The target is a glycerophosphodiester phosphodiesterase family protein from Gammaproteobacteria.

Target sequence: MNKILNALCLLATAGAWAAPQLIAHRGGTGDAPENTLPAIKLALENNAEAIWVTVQLSRDGVPVLYRSSDLSALTNSEGKVSSLTAAELAKVDAGWKWGDDSHPWRGKQATIPTLQSVLQQWPHTFFYI

Starting minibinder sequence: QPPRQTVRIYDPDGGERPVDITLPPGLRIIILMPGEDEDDEEAMERFLEENPAQVPVDDGGEQPNTREERDRLLDRILQVLRELAALQ

Folding the sequences together gives this model.
């Protein structure tokens, strides 16, 4: 776990819900590309109490996980999330630019997921959206 | 009635809003709506200040949206949640 900033401890002072002590920002970014299934999986394996993801709409109106205004910021694609369908986004490599010169997540199926797939895969998790 | 901690919407214009959606047990969701000219990092920071907690560090954001775009996104998120609830 090398992202100190995604490991913030939250004191539980809220009324009915205790605030989580550890929120993984953007699905956790220390060992995997942000807002991807691998990042969420690793954050939960490293005891994140909540997962904070960013959602945008695809061209066909499907909520998908991606934060930047342009796909070129993190991926092997260009343009806006709203310019591609969710099916097309599922083929976009969100691990393309991650890491140092070795690019260890390039070509590893760390693609842009739908919100539905994330929530179905982790049906017992706390999410900020 | 399901636990009220299943889904909550935090709207800067009206605070927490009720949501009539029941999710699978253990799945909890807070939806943070950014205010006008506010990005998602700023919305989370404000939420944490109002609900005492640590502040996540900002990696930079570029996504101020119009109110119409925010409302459409929220509607689609809620549709996903309703579809999940229907599978139960």
């Amino acid at each position: 776990m090398n992202k100190i900033l995604n490991a913030l401890c939250l004191l539980a002072t809220a009324g009915a819900w205790a605030a989580p002590q550890l929120i993984a920002h953007r699905g956790g970014t220390g060992d995997a590309p942000e807002n991807t299934l691998p990042a969420i999986k690793l954050a939960l394996e490293n005891n994140a109490e909540a997962i904070w993801v960013t959602v945008q709409l695809s061209r066909d109106g499907v909520p998908v996980l991606y934060r930047s205004s342009d796909l070129s910021a993190l991926t092997n694609s260009e343009g806006k999330v709203s310019s591609l369908t969710a099916a097309e986004l599922a083929k976009v490599d969100a691990g393309w630019k991650w890491g140092d010169d070795s690019h260890p997540w390039r070509g590893k199926q760390a693609t842009i997921p739908t919100l539905q797939s994330v929530l179905q895969q982790w049906p017992h998790t706390f999410f900020y959206i | 009635q399901p636990p009220r901690q299943t889904v909550r919407i935090y709207d800067p214009d009206g605070g927490e809003r009720p949501v009539d959606i029941t999710l699978p047990p253990g799945l909890r969701i807070i939806i943070l709506m950014p205010g006008e000219d506010e990005d998602d990092e700023e919305a989370m920071e404000r939420f944490l200040e109002e609900n005492p907690a640590q502040v996540p560090v900002d990696d930079g954001g570029e996504q101020p949206n119009t109110r119409e775009e925010r409302d459409r996104l929220l509607d689609r998120i809620l549709q996903v949640l309703r579809e999940l609830a229907a599978l139960q």

None of these binders has been made or tested; all structures and binding effects are predictions.

Should the variant with N51→H and P52→G be considered a downgrade from the starting design? No, it is predicted to be a large upgrade, and both replacements are carried forward. At the end of the binder's first helix, N51 has no steady partner, whereas H51 grazes target A12 and A14. In the adjoining loop, G52 trades proline's faint contact with target T13 for one with A12. Farther along, binder D58 settles against target H25, and binder E62 gains a hydrogen bond to the backbone of target S69. Glycine may free the loop to fit better, but neither replacement is tried alone.

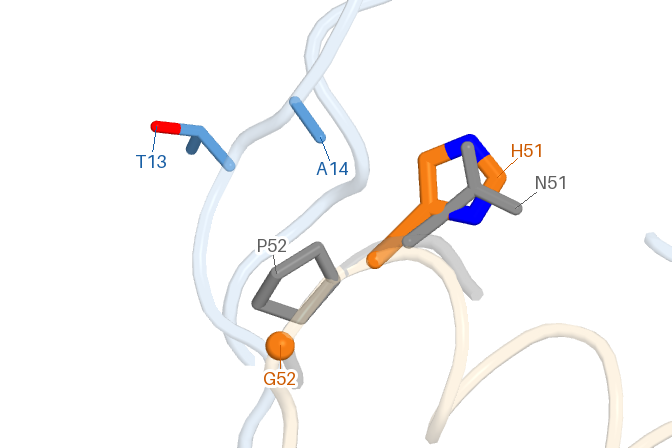
N51→H and P52→G near target T13 and A14, with old side chains gray, new ones orange and target residues blue. Only one of the repeated predictions is pictured each time, with dashes for its possible hydrogen bonds; a bond that most other predictions lack is treated as absent in the text.

Is complex formation favoured or disfavoured by L27→I, R76→N and L84→P? It is predicted to be strongly disfavoured relative to the best design so far. In the loop before the binder's third strand, I27 loses leucine's contact with target F127 and its backbone hydrogen bond to target P123, and neighbouring backbone bonds to target T125 disappear. In the second helix, N76 still meets target L57 and P63, but P84 gives up target L119 and Q120. Both weakened strand pairing and a helix-distorting proline could contribute.

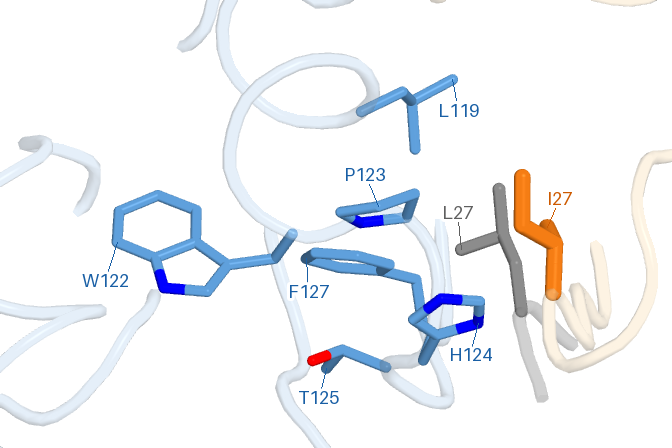
L27→I beside target L119, P123, T125 and F127.

Is it true that R28→E and E62→Q would leave binding unaffected? Yes, predicted binding is essentially unchanged, and the best design so far stays. Despite the reversed charge, binder E28 keeps the third strand's backbone bonds to target T125 and F127 and still rests on F126, suggesting that charge matters little here. Loop residue Q62 loses target S68 and S69 but stays against R67, while new backbone bonds from binder G60 and G61 may compensate.

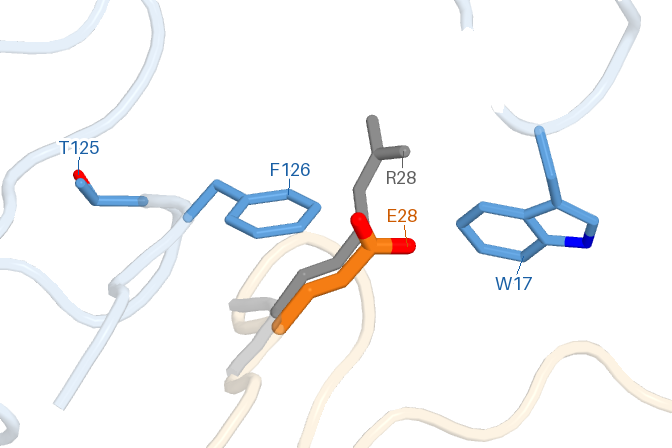
R28→E beside target W17, T125 and F126.

Do D39→Y and L84→S give better affinity than the best design so far has? No, predicted affinity is poorer. Binder loop residue D39 forms a salt bridge with target R67, whereas tyrosine finds no steady partner. In the second helix, the small, polar S84 only brushes target L119, where leucine lies against both L119 and Q120. The binder also shifts on the target, and either loss could be responsible.

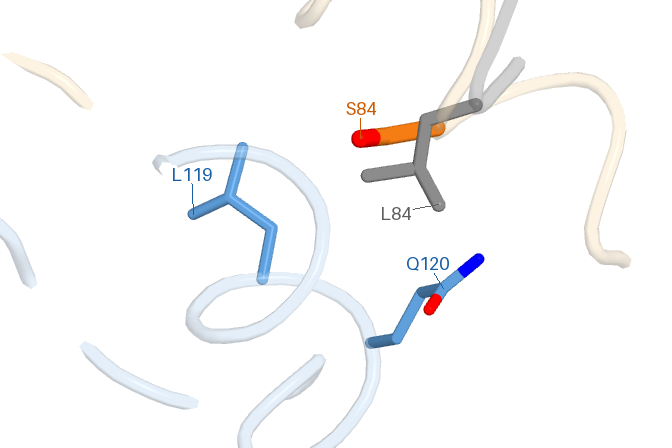
L84→S beside target L119 and Q120.

Do R28→M and L32→M leave the binder binding better or worse than the best design so far? Worse, according to the prediction. Both residues keep the third strand's backbone bonds, and M28 still lies on target F126. M32, however, loses leucine's contact with target Y128. A branched side chain may fit that ring better than flexible methionine does, although the two replacements are not separated.

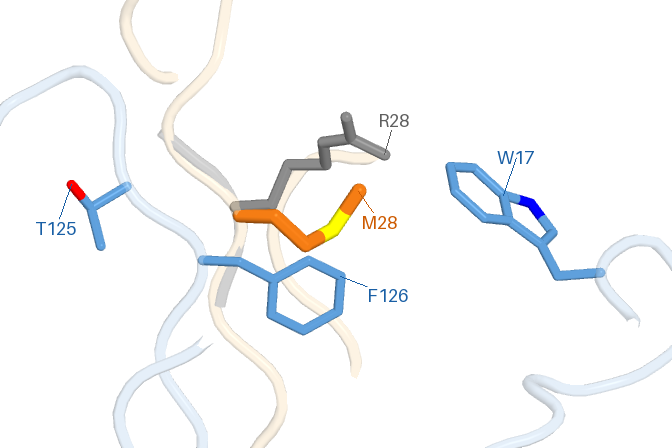
R28→M beside target W17, T125 and F126.

Does the variant with L27→F, E41→L and I77→V count as a downgrade from the best design so far? Yes, a large predicted downgrade. F27 spreads over target L119, P123, H124 and F127 but loses the backbone bond to P123. In the first helix, L41 stays on target H25 and W52 and reaches R67, yet cannot keep glutamate's hydrogen bond to H25 or salt bridge with target R26. In the second helix, the shorter V77 exchanges target V55 for P63. The new nonpolar contacts apparently fail to repay these losses.

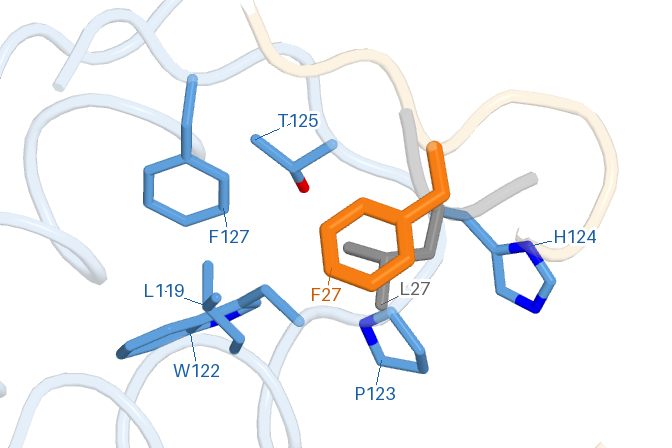
L27→F beside target L119, P123, H124 and F127.

Do L32→I, E41→F and L84→I favour or disfavour complex formation? They are predicted to favour it, and this variant becomes the best design so far. I32 preserves both the contact with target Y128 and the backbone bond to target I129, while I84 remains on target L119. F41 gives up glutamate's polar bonds and lies against target W52, a plausible partner for an aromatic ring. Binder L27 also gains target L119. The credit belongs to the replacements as a group.

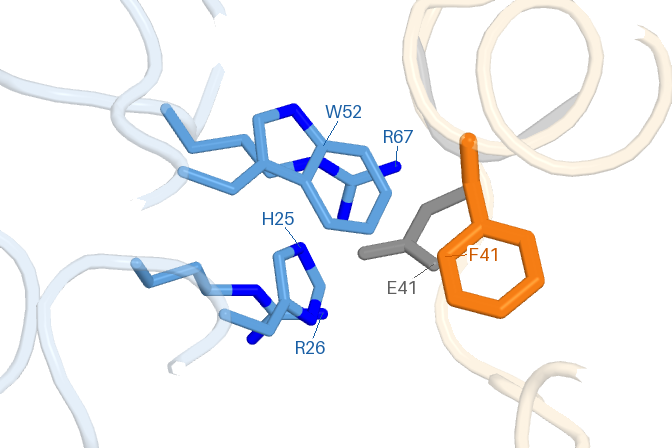
E41→F beside target H25, R26, W52 and R67.

Would A53→V and R72→E leave binding unaffected? Yes, the variant is predicted to match the best design so far, and is not kept. Loop residue V53 leaves alanine's partner, target L10, and only skims target A19 and P20. In the second helix, E72 leans on target L57 just as arginine does, probably through the nonpolar stem that both side chains have.

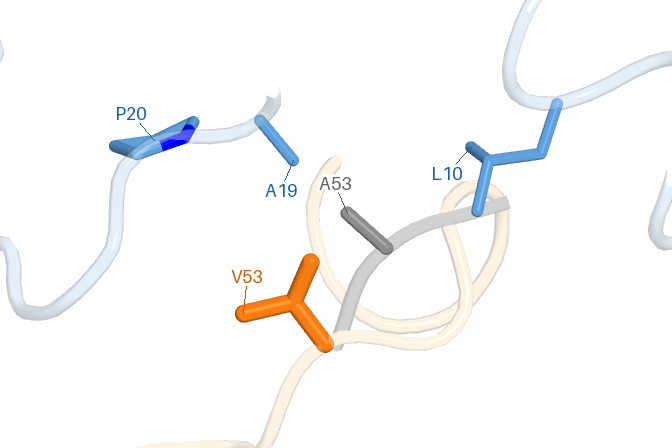
A53→V near target L10, A19 and P20.

Do L27→I and R28→V improve affinity over the best design so far? No, the computed affinity is far poorer. I27 still touches target P123 but loses its backbone bond there, along with the contacts to target L119 and F127. V28 keeps its backbone bond to target F127 but not to T125. Both new side chains branch close to the backbone, which may hinder the chain as it enters the third strand.

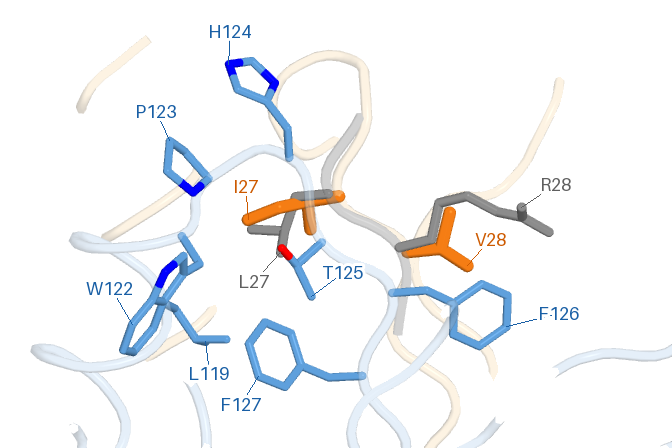
L27→I and R28→V beside target L119, P123, T125, F126 and F127.

Is binding better or worse with P56→W and L73→W? It is predicted to be far worse than for the best design so far. Loop residue W56 reaches target K3, where proline has no steady partner. In the second helix, L73 fits against target V55, Q56 and L57; tryptophan keeps V55, bonds to its backbone and reaches target I129, but abandons Q56 and L57. Binder E62 also loses its hold on target S68 and S69. Either large ring may be too bulky for its site.

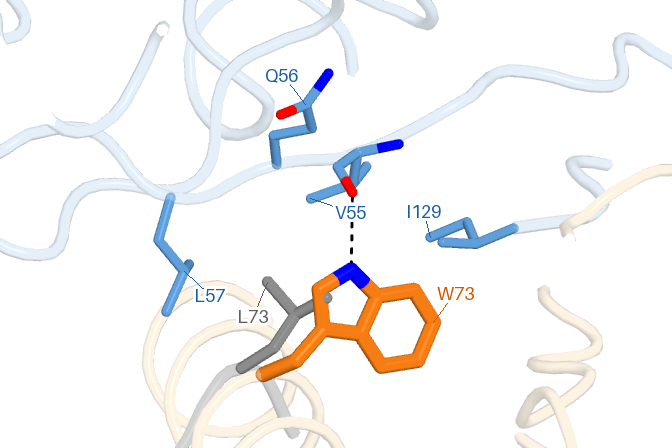
L73→W beside target V55, Q56, L57 and I129.

Should F41→L with E62→L be considered a downgrade from the best design so far? Yes, a downgrade is predicted. L41 touches target W52 and R67 but has no ring to offer the tryptophan. In the loop, L62 retains target S68 while losing glutamate's contact with target R67 and its hydrogen bond to the backbone of target S69. Binder D39 also loses its salt bridge. Lost aromatic contact, lost polar bonds or both may explain the drop.

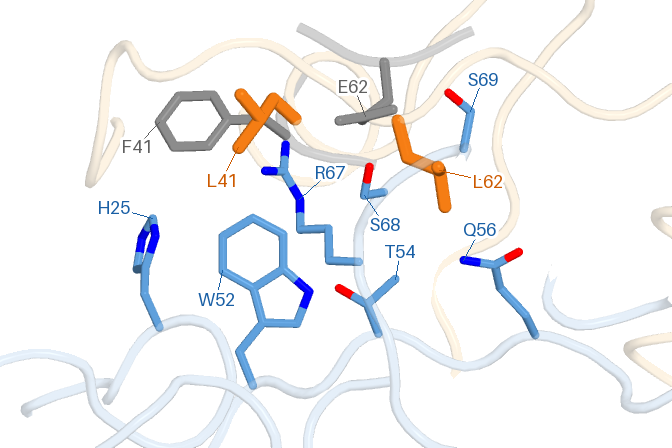
F41→L and E62→L near target W52, R67, S68 and S69.

Is complex formation favoured or disfavoured by L27→A, I29→T and D59→F? The prediction strongly disfavours it compared with the best design so far. A27 touches only target H124, giving up leucine's hold on target L119, P123 and F127. In the third strand, the more polar T29 keeps target I129 but loses L119. Loop residue F59 finds target W52, where aspartate has no steady partner, but the binder shifts and its backbone bonds to target T125 break. Stripping nonpolar bulk from around target L119 is a likely cause.

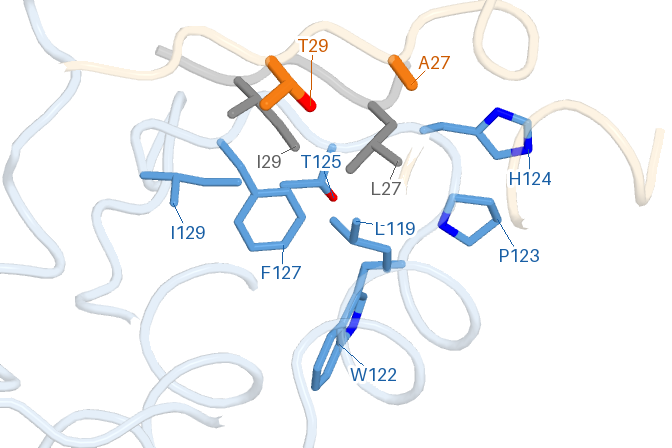
L27→A and I29→T beside target L119, P123, H124, F127 and I129.

Is it true that R72→L and L87→R would leave binding unaffected? Yes, essentially no change is predicted, so the best design so far stands. L72 touches target L57, as arginine and glutamate both do there, suggesting an undemanding contact. Near the end of the same helix, L87 merely grazes target Q120, so little seems lost when arginine makes no steady contact.

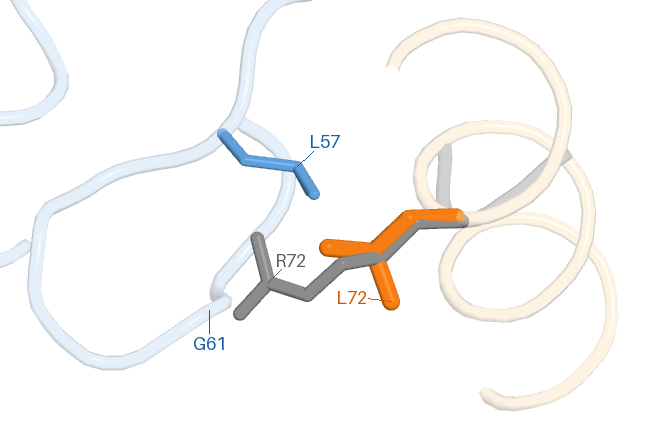
R72→L beside target L57 and G61.

Do L27→I and P56→V give better affinity than the best design so far has? No, much poorer affinity is expected. This time I27 keeps the backbone bond to target P123, yet it again lacks leucine's contacts with target L119 and F127, and binder R28 loses its backbone bond to target T125. Loop residue V56 adds only a faint touch on target L10. Isoleucine at position 27 accompanies a large drop with each set of companions, which suggests that leucine's shape matters beyond its hydrophobicity.

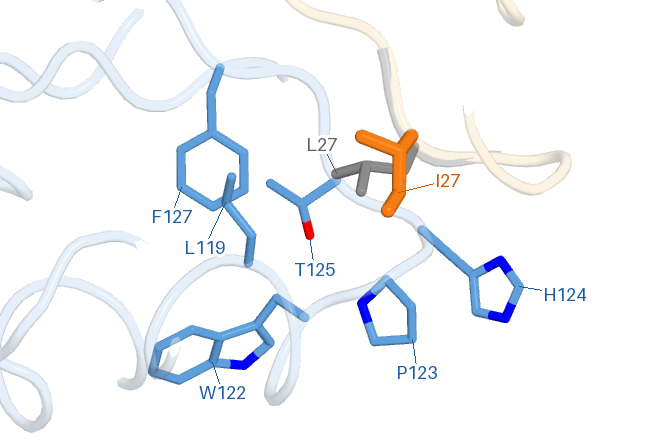
L27→I near target L119, P123, T125 and F127.

Do D40→S and Q54→D leave the binder binding better or worse than the best design so far? Better, by prediction, and both replacements are carried forward. In the first helix, S40 gives up aspartate's salt bridge with target R67 and hydrogen bond to target T54, while loop residue D54 loses a slight contact with target L10. These local losses do not explain the gain. It may come from the loop farther along, where binder G61 forms new backbone hydrogen bonds with target S68 and S69.

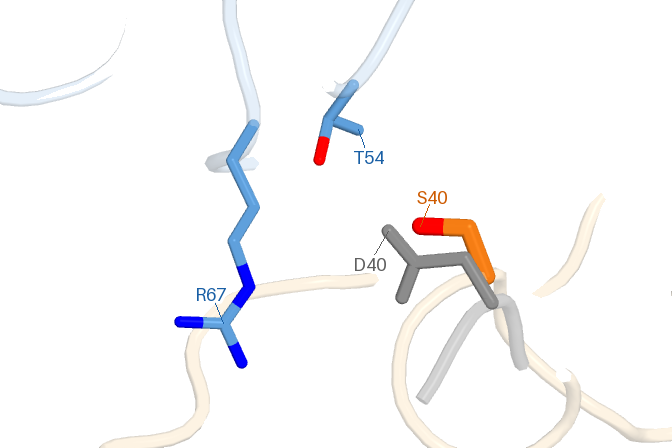
D40→S beside target T54 and R67.

Is the variant with V7→M, R8→I and I32→Y a downgrade from the best design so far? Yes, a large one is predicted. In the first strand, M7 loses valine's faint contact with target W17, while I8 rests on that ring as arginine does. Y32 keeps the backbone bond to target I129 but loses target Y128, and the binder shifts. As with methionine there, the lost Y128 contact is a plausible cause, though it is not isolated.

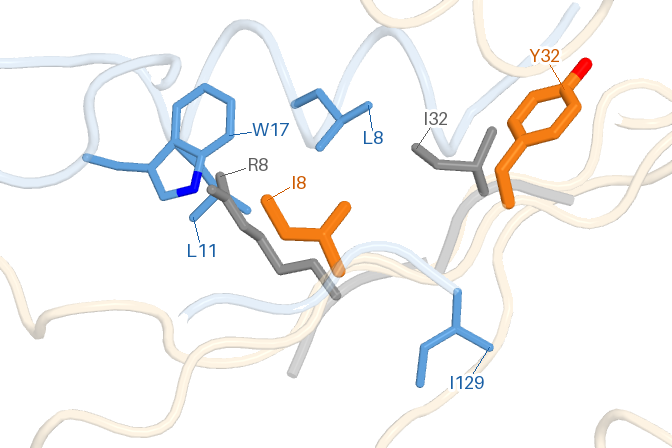
R8→I and I32→Y near target L8, L11, W17 and I129, with the old binder laid onto the new pose.

Do R28→Q and M44→R favour or disfavour complex formation? Neither; predicted formation is about the same, and the best design so far is retained. Q28 loses target W17 but preserves the strand pairing and the contact with target F126. In the first helix, R44 keeps target W52, loses Y128 and brings its positive charge near target R26. New contacts from binder I32 and F47 to target W52 may offset these costs.

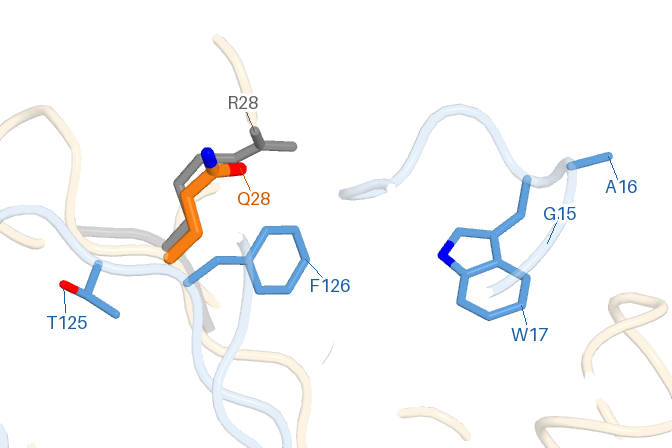
R28→Q beside target W17, T125 and F126.

Would S40→A and H51→V leave binding unaffected? No, binding is predicted to drop below that of the best design so far. Both sites are in the first helix: A40 skims target T54, as serine does, and also W52, while V51 loses histidine's light touch on target L10. Such faint contacts explain little. The effect may be indirect, since binder F41 loses target R67 and binder G61 loses its bond to target S68.

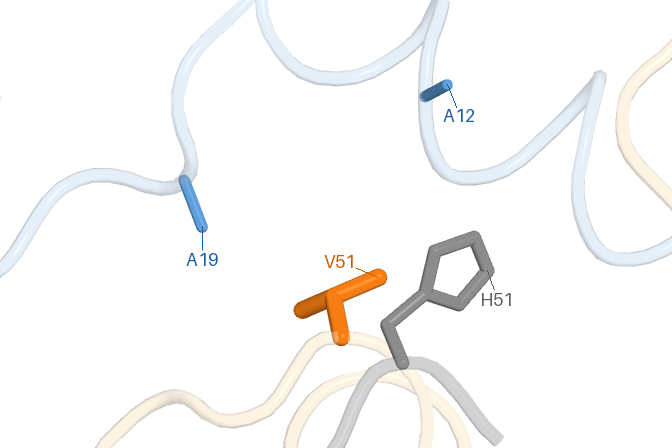
H51→V near target A12 and A19.

The best design overall carries L32→I, D40→S, E41→F, N51→H, P52→G, Q54→D and L84→I, and is predicted to bind far better than the starting design, with a confidently modelled interface.

Final sequence: QPPRQTVRIYDPDGGERPVDITLPPGLRIIIIMPGEDEDSFEAMERFLEEHGADVPVDDGGEQPNTREERDRLLDRILQVLREIAALQ

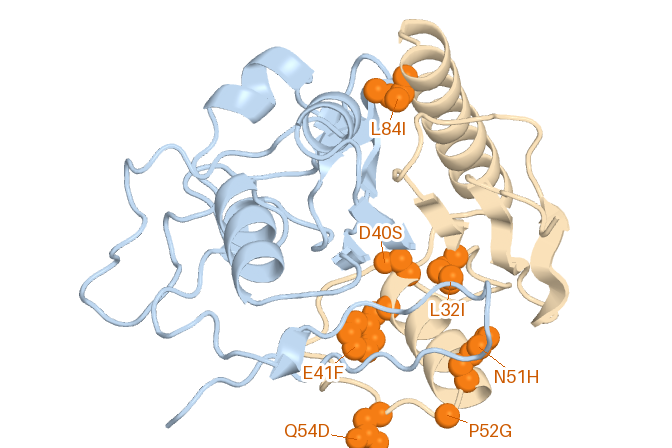
The whole final complex, with the target pale blue, the binder pale orange and side chains that differ from the start shown as orange spheres.

Against this target, the predictions favour a binder whose residues 26 to 32 pair backbone to backbone with target P123, T125, F127 and I129. Along that stretch they favour leucine at 27, isoleucine at 29 against target L119, and leucine or isoleucine at 32 against target Y128. In the second helix, the favoured designs set aliphatic side chains at 73, 77, 80 and 84 against target V55, L57, L115 and L119. They also have phenylalanine at binder position 41 beside target W52, and a polar, glycine-containing loop at 58 to 62 that bonds to target R67, S68 and S69. Binder positions 28 and 72 tolerate changes of charge.

The predictions argue against isoleucine, phenylalanine or alanine at binder position 27, methionine or tyrosine at 32, leucine at 41, tryptophan at 73, and proline or serine at 84. Because every variant combines replacements, these preferences are inferences, with the best support for keeping leucine at 27 and the strand pairing beside it.